# Nanobody design against a Chaetomiaceae DUF167 protein

The target is a DUF167 domain-containing protein from Chaetomiaceae.

Target sequence: MASRAIWYELAAKQAARNTLFLRCDITTGAPTSRQGIIAITEPAIKISVAAPARERRANHAVVKVLAEALNLRESNVQIIRGIKSRVKTFTAQGWWIDEPGEDRCLRRVLEYLEEARLNGGRRR

Starting nanobody, numbered sequentially along the chain: EVQLQASGGGLVQAGGSLRLSCAASRSNPNIIGMGWYRQAPGKQRELVASIIGSTYTLYPDSVKGRFAISRDNAENTVYLQMNSLKPEDTAVYYCNTRGSRGKDFWGQGTQVTVSS

Backbone model:
Amino acid sequence: MASRAIWYELAAKQAARNTLFLRCDITTGAPTSRQGIIAITEPAIKISVAAPARERRANHAVVKVLAEALNLRESNVQIIRGIKSRVKTFTAQGWWIDEPGEDRCLRRVLEYLEEARLNGGRRR
Amino acid sequence: EVQLQASGGGLVQAGGSLRLSCAASRSNPNIIGMGWYRQAPGKQRELVASIIGSTYTLYPDSVKGRFAISRDNAENTVYLQMNSLKPEDTAVYYCNTRGSRGKDFWGQGTQVTVSS
């Protein structure tokens, strides 16, 4: 059974917000120069962080990587599953996630992540 | 600026297949994703396939299982294999790329006509 790394749920009511979900596979303890998105695969987004394999530090480091990649504030990205696991699920919310069109939203998510992956491969 | 050249449209009977292609500028390292849209007369343009990077694909339900997008990384060429074509697939098909900073580049359309 294949599952995608990225999906989202439409708001049930007009006042609620759409929520993006991201399944990530985390490598900790990397050199700082290699922190970031390593690969985008169908089961998971592979992310490397410099933080040690300590629950709070690693999770916060991933939140920072995702927020920066998705052009969101850190407060808009939260871990919801896998707090103590290498495979973790995060949620994200933001104005461009609320725009109508699931396919357009998912394409934009993947493009942001791919751009971040490419930029992380060559440091500026 | 990215220049796109689309080809492969034509007339085909229902149940048939076509393969569209679209080449982008080889030297543009800023191409993040590529995709195909279609527009039938009197209808809005709709996304029918996207590929991000080299392997991550997205399709709307209307074409899932029938259309397949692929990319030749060496040539910056995107393909759309369209199988089990239906008259409802008749449209002008456009390829596009998205570069960094969200800039879209569009090719000229190619007509696909599916007869019953």
């Amino acid at each position: 059974m294949a599952s995608r790394a990225i999906w989202y749920e439409l708001a049930a009511k007009q006042a609620a917000r759409n929520t993006l979900f991201l399944r990530c596979d985390i490598t900790t303890g990397a050199p700082t120069s290699r922190q970031g998105i390593i690969a985008i695969t169908e089961p998971a987004i592979k992310i490397s962080v410099a933080a040690p394999a300590r629950e709070r530090r690693a999770n916060h480091a991933v939140v920072k990587v995702l927020a920066e990649a998705l052009n969101l504030r850190e407060s808009n990205v939260q871990i919801i599953r896998g707090i103590k696991s290498r495979v973790k699920t995060f949620t994200a919310q933001g104005w461009w996630i609320d725009e109508p069109g699931e396919d357009r939203c998912l394409r934009r998510v993947l493009e942001y992540l791919e751009e971040a992956r490419l930029n992380g491969g060559r440091r500026r | 600026e990215v220049q796109l050249q689309a080809s492969g449209g034509g007339l085909v009977q229902a149940g048939g297949s076509l393969r569209l292609s679209c080449a982008a500028s080889r030297s543009n390292p800023n191409i993040i994703g590529m995709g195909w849209y279609r527009q039938a007369p009197g209808k809005q343009r709709e996304l029918v396939a996207s590929i991000i990077g080299s392997t991550y694909t997205l399709y709307p339900d209307s074409v899932k299982g029938r259309f397949a997008i692929s990319r030749d990384n060496a040539e910056n060429t995107v393909y759309l294999q369209m199988n089990s074509l239906k008259p409802e697939d008749t449209a002008v098909y456009y390829c596009n790329t998205r570069g960094s900073r969200g800039k879209d580049f569009w090719g000229q359309g190619t007509q696909v006509t599916v007869s019953s």

All structures and binding effects described here are computed, and none is measured.

## CDR1, CDR2 and the target's R107

Trial 1 applies Y56D+Y59R+N96T to the starting design. The binder's Y56, in CDR2, rests on target I40, T41, E42 and L110, while Y59 grazes target D103 and N96, in CDR3, hydrogen-bonds to target R107. The modelled interaction gets much weaker, with no reliable binding pose. One plausible cause is that aspartate replaces a broad ring with a negative charge beside hydrophobic residues and E42, although the other substitutions may contribute.

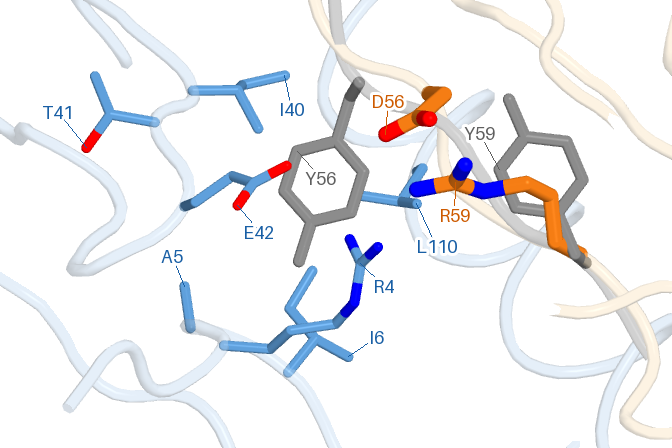
Y56D and Y59R overlaid on the earlier pose, with old side chains in gray, new ones in orange and target residues, including I40, T41, E42 and L110, in blue. Here and below, any dashes link polar atoms that lie close in one sampled model; the description keeps to bonds found in a majority of the models.

Trial 2 tests G33S alone, at a CDR1 glycine that only brushes target R107 and E111. The modelled interaction strengthens, and this variant becomes the current lead. Serine hydrogen-bonds to R107 and E111 and packs against the glutamate. A small hydroxyl-bearing side chain probably suits this spot because it can reach the charged groups while taking up little room.

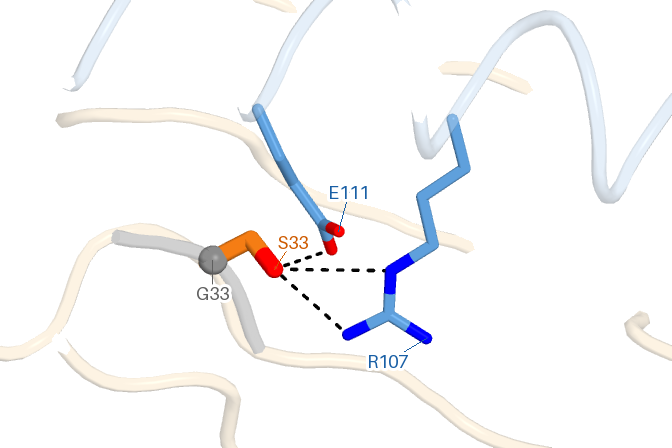
G33S beside target R107 and E111.

In trial 3, the lead receives I32K+G35Y+L58F. In CDR1, I32 lies against target E111, E114 and E115, and G35 is just within reach of R107; in CDR2, L58 covers target L106, R107 and L110. The result is a far weaker modelled interaction that has no dependable pose. Lysine might seem a natural partner for the glutamates, but it arrives with two new aromatic rings that may crowd R107, so its own effect is unknown.

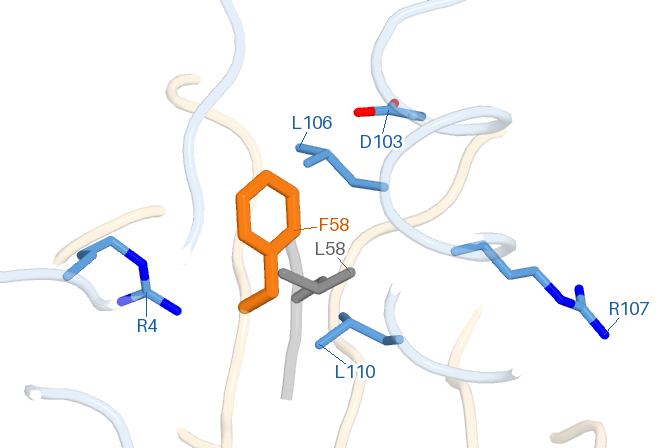
L58F with target D103, L106, R107 and L110.

Trial 4 makes the single CDR1 substitution N30R, where the asparagine has no lasting contact with the target. The modelled interaction is essentially unchanged, and the lead stays. Arginine does reach target L118 and hydrogen-bonds to N119. At the edge of an interface, the cost of ordering and desolvating a long side chain may cancel what such contacts offer.

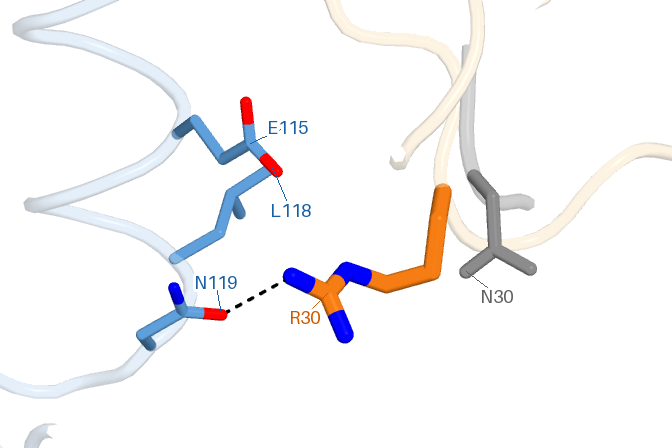
N30R near target E115, L118 and N119.

## The helical face from L106 to N119

Trial 5 combines G35T+S50G+R98P. The binder's G35 skims target R107, S50 in CDR2 packs against it, and R98 in CDR3 both packs and forms a salt bridge with target E111. Here the modelled interaction weakens. T35 now meets R107 and binder D104 forms a salt bridge with it, but G50 loses contact, and P98 keeps only the packing on E111. Binder S33 also gives up its hydrogen bond to R107, and Y56 leaves target T41. The new contacts apparently do not compensate for these losses.

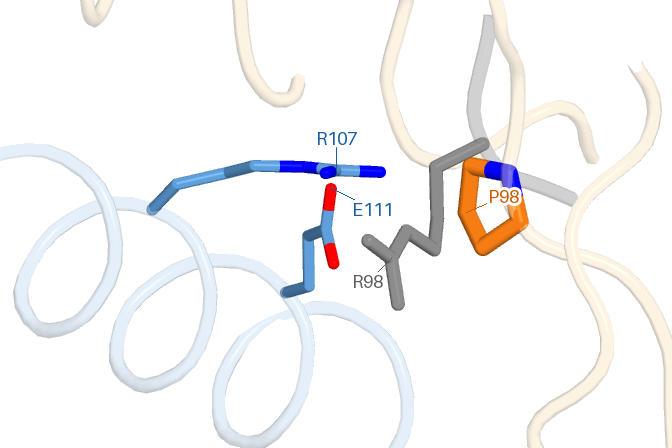
R98P with target R107 and E111.

Trial 6 introduces G53Y+L58I+R101G. In CDR2, G53 lightly touches target E114 and L58 sits on L106, R107 and L110, while R101 in CDR3 makes a backbone hydrogen bond to target E115. The modelled interaction becomes much weaker, and no convincing complex emerges. Tyrosine may be too large for the glycine's place, though altered branching at 58 or a more flexible CDR3 could also matter.

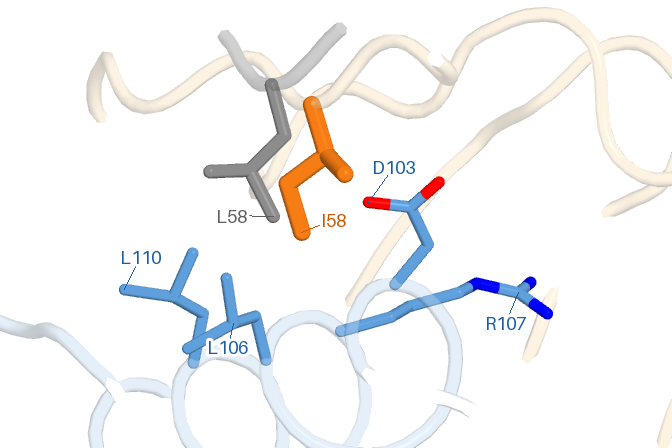
L58I among target D103, L106, R107 and L110.

The substitutions in trial 7 are S33Y+I52Y+Y56L. The binder's S33 hydrogen-bonds to target R107 and E111, I52 in CDR2 rests on L110 and E114, and Y56 spans I40, T41, E42 and L110. A large weakening of the modelled interaction follows, leaving the pose uncertain. The variant adds rings where smaller residues already fit and removes one from a broad surface, so it probably matches the target's shape poorly.

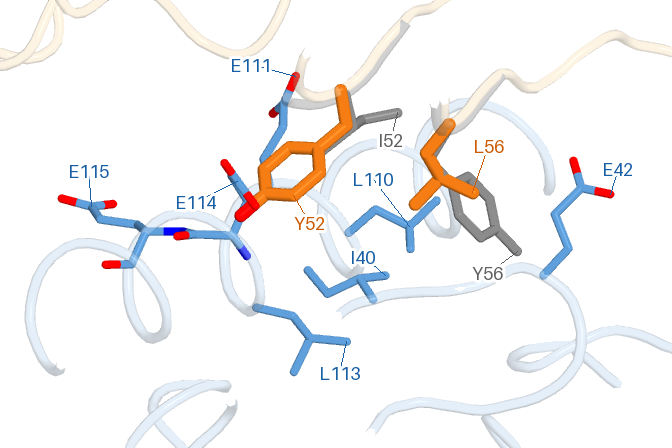
I52Y and Y56L overlaid on the earlier pose, near target I40, E42, L110, E111 and E114.

Trial 8 brings together G53A+Y56F+R98K. Beforehand, the binder's G53 hardly reaches target E114, Y56 covers I40, T41, E42 and L110, and R98 is paired with E111. The modelled interaction gets stronger, and all three substitutions pass into the current lead. A53 packs against E114, F56 keeps the tyrosine's partners, and K98 preserves the salt bridge. Binder S33 and Y37 lose their hydrogen bonds to target R107, L47 leaves D103, and binder R101 comes close to the like-charged target R122. Better packing from the added methyl group and the less polar ring may outweigh these costs, but the credit cannot be divided.

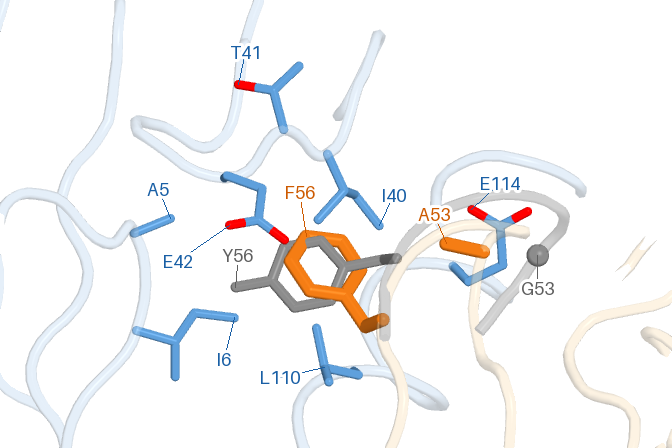
Y56F and G53A with target I40, T41, E42, L110 and E114.

## Position 30 at the rim and the CDR2 surface

Trial 9 applies N30R+T55S+D104E to this lead. The binder's N30 now grazes target L118, T55 in CDR2 grazes I40, and D104 in CDR3 has no persistent partner. The modelled interaction stays about level, so the substitutions are not kept. R30 packs on L118 and hydrogen-bonds to its backbone and to N119, while S55 and E104 make no steady contact. Binder R101 is also no longer close to target R122. As in trial 4, extra contacts at the rim bring no evident gain.

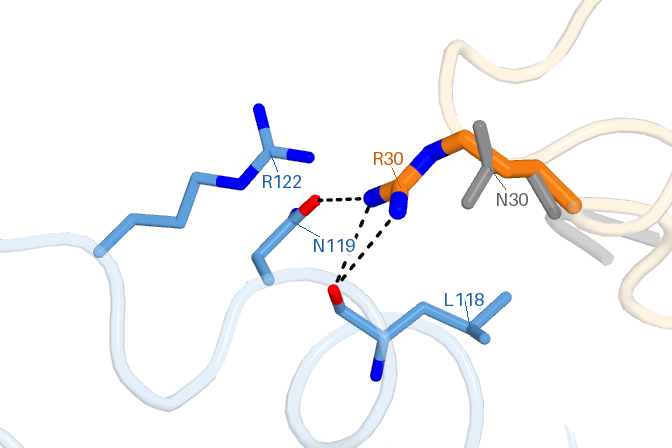
N30R beside target L118, N119 and R122.

Trial 10 consists of N30M+I52A+S100G. The binder's N30 brushes target L118, I52 packs against L110 and E111, and S100 in CDR3 lies loosely by E115, L118 and N119. The modelled interaction is far weaker, with no trustworthy pose. Since I52 is the most engaged of these residues, a gap left by alanine is a reasonable, though untested, explanation.

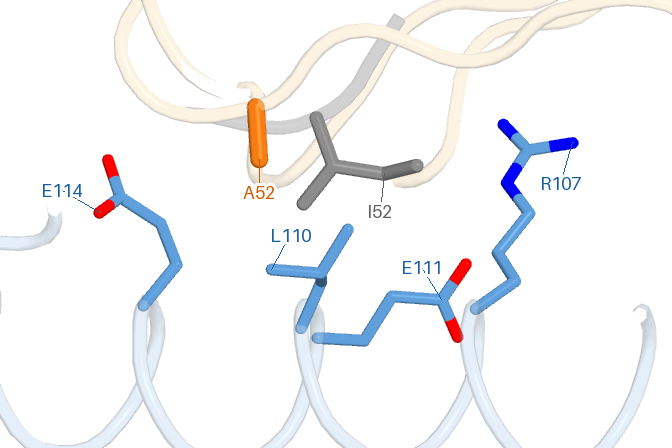
I52A with target R107, L110, E111 and E114.

In trial 11 the substitutions are N28I+N30R+L58V. In CDR1, N28 has no regular target contact and N30 only skims L118; in this lead, L58 packs on target R107. A stronger modelled interaction results, making this variant the current lead. R30 again engages L118 and N119, V58 packs against D103 as well as R107, and I28 stays off the target. Because N30R brings no gain in trials 4 and 9, a closer fit of the shorter valine is a plausible reason. An indirect effect of I28 on the loop, or cooperation among the substitutions, remains possible.

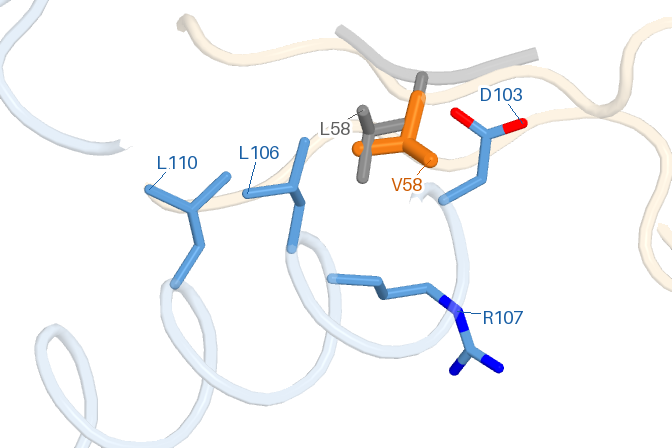
L58V with target D103, L106, R107 and L110.

Trial 12 tests I31L+S50N+V58T. The binder's I31, in CDR1, lightly touches target E114 and L118, S50 rests against R107, and V58 lies on D103 and R107. The modelled interaction gets weaker. L31 behaves much like isoleucine, and N50 keeps R107 while adding a hydrogen bond to E111, but T58 retains only a glancing contact with R107. Binder F56 also loses its packing on target E42, and K98 its packing on E111. Threonine has nearly the shape of valine, so its polarity may be unwelcome, although the larger N50 could equally shift the fit.

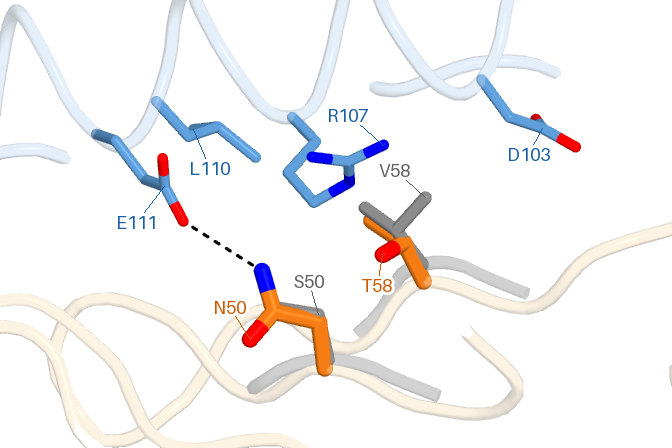
S50N and V58T near target D103, R107, L110 and E111.

## The I40–E42 patch and the surrounding loops

Trial 13 changes CDR2 with I52W+A53Q+F56W. The binder's I52 sits on target L110 and E111, A53 on E114, and F56 on I40, T41, E42 and L110. The modelled interaction weakens sharply. W52 extends to R107, and W56 leaves I40 but reaches R4, A5, I6 and L106 and hydrogen-bonds to the T41 backbone. Further contacts appear through binder T57, V58 and S100. However, Q53 only brushes target E114 and R117, and binder I32 and S33 lose their hold on E111. The bulkier CDR2 may pry CDR1 away from that glutamate, a loss the wider footprint does not appear to repay.

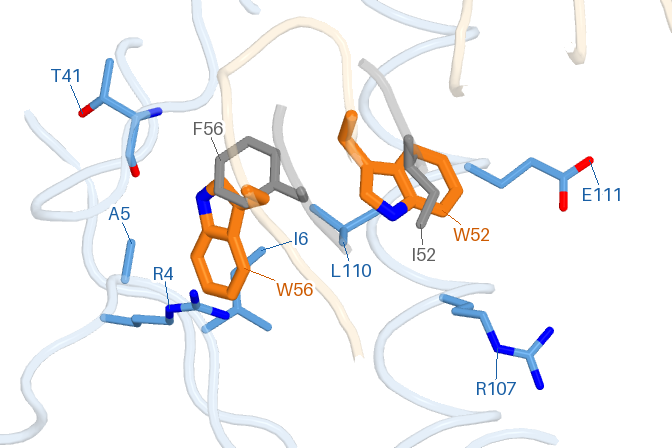
F56W and I52W with target R4, A5, I6, T41, R107, L110 and E111.

Trial 14 isolates D104E, at a CDR3 position without a stable target contact. No appreciable change appears in the modelled interaction, and the lead is retained. Glutamate also stays clear of the target, which probably explains the indifference, although binder K98 loses its packing on target E111.

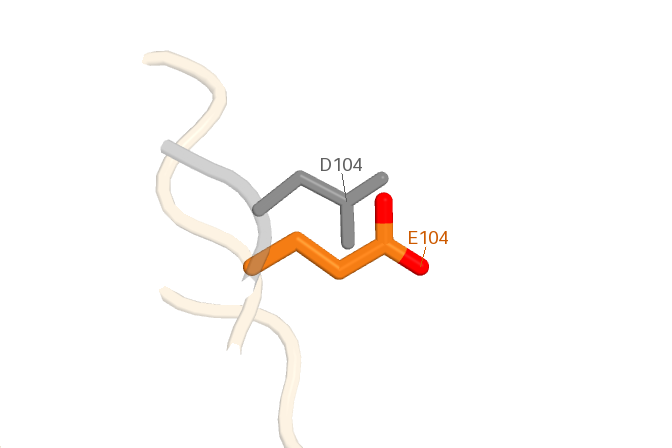
D104E, with no target residue close enough to be drawn.

Trial 15 makes M34E+F56Y+K103G. Neither M34 in CDR1 nor K103 in CDR3 steadily touches the target, whereas F56 covers target I40, T41, E42 and L110. The modelled interaction comes out weaker. Y56 hydrogen-bonds to the backbone of I40 and T41 but packs only on I40 and L110. Binder S100 gains target L118, while V58 slips off R107 and K98 stops packing on E111. The tyrosine hydroxyl may reposition the ring, or E34, though still away from the target, may disturb a position that usually faces the nanobody core.

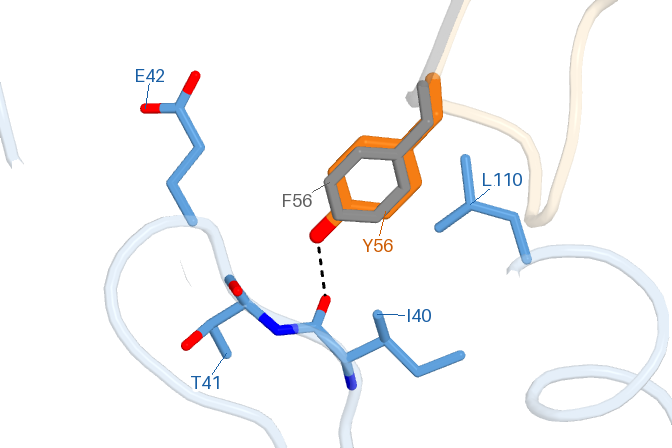
F56Y against target I40, T41, E42 and L110.

Trial 16 involves I31T+A53G+D104Q. The binder's I31 grazes target E114 and L118, A53 packs on E114, and D104 has no consistent contact. The modelled interaction gets much weaker, and no pose can be assigned with confidence. The lost methyl group at 53 and a more polar residue at 31 may loosen the fit near E114, but these modest contacts do not fully explain so large an effect.

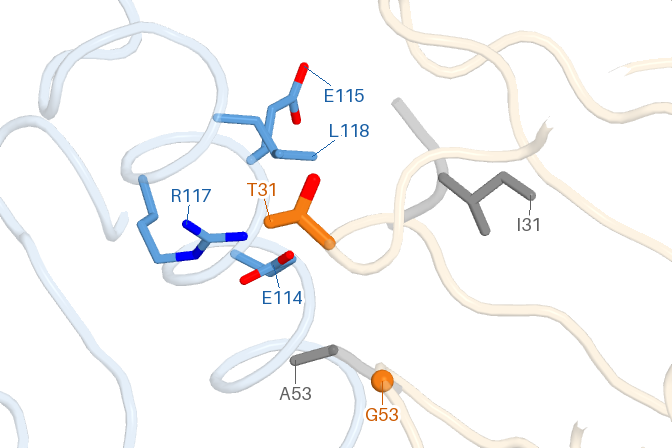
I31T and A53G overlaid on the earlier pose, near target E114, E115, R117 and L118.

Trial 17 restores starting residues with A53G+F56Y+K98R. In the lead, A53 meets target E114, F56 spans I40, T41, E42 and L110, and K98 packs and forms a salt bridge with E111 while lying near the like-charged R107. The modelled interaction weakens. G53 scarcely reaches E114, Y56 packs only on I40 and L110, and R98 keeps the salt bridge without the packing. Binder I52 picks up target E114, but V58 loses D103 and R107. This mirrors trial 8 and supports A53, F56 and K98 as a set, without separating their contributions.

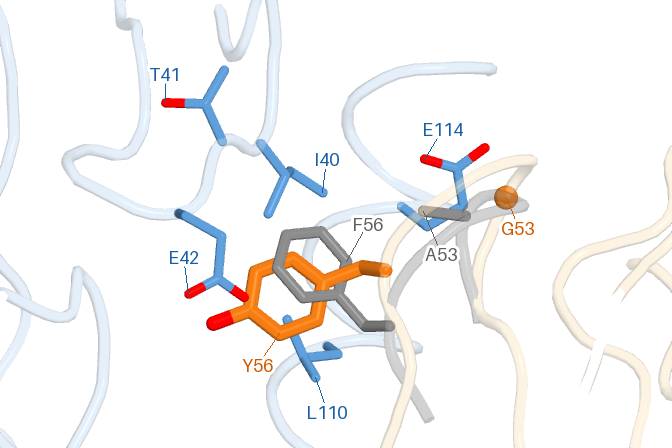
F56Y and A53G with target I40, T41, E42, L110 and E114.

## The complex as a whole

The best design is the trial 11 variant, which carries N28I+N30R+G33S+G53A+Y56F+L58V+R98K. Its modelled interaction is much stronger than that of the starting nanobody, and its predicted interface is moderately confident.

Its sequence: EVQLQASGGGLVQAGGSLRLSCAASRSIPRIISMGWYRQAPGKQRELVASIIASTFTVYPDSVKGRFAISRDNAENTVYLQMNSLKPEDTAVYYCNTKGSRGKDFWGQGTQVTVSS

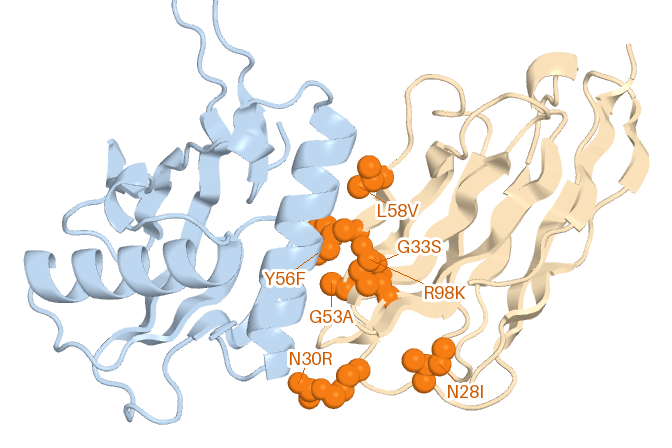
The final complex, with the target in pale blue, the binder in pale orange and side chains that differ from the start as orange spheres.

The predictions favor a binder that fits closely along the target's helical face, centered on R107, L110, E111 and E114, and extends onto I40, T41 and E42. Around target E111, they favor a small polar residue at binder position 33, whose serine is the only substitution to help on its own, and a positive charge at 98, with I32 packing alongside. In CDR2, the favored combination is serine at 50 against R107, isoleucine at 52 over L110, alanine at 53 against E114, phenylalanine at 56 across the I40–E42 patch, and valine at 58 against D103 and R107. Arginine at 30 reaches L118 and N119 but has no predicted benefit alone, and position 104 accepts either acidic residue.

The predictions disfavor variants that put aromatic bulk at 33, 35, 52, 53 or 58, shrink I52, remove the ring at 56 or drop the charge at 98, although each of these was tested only alongside other substitutions. Overall, they favor compact side chains that preserve the fit around E111 and L110 over larger ones that merely touch more of the target.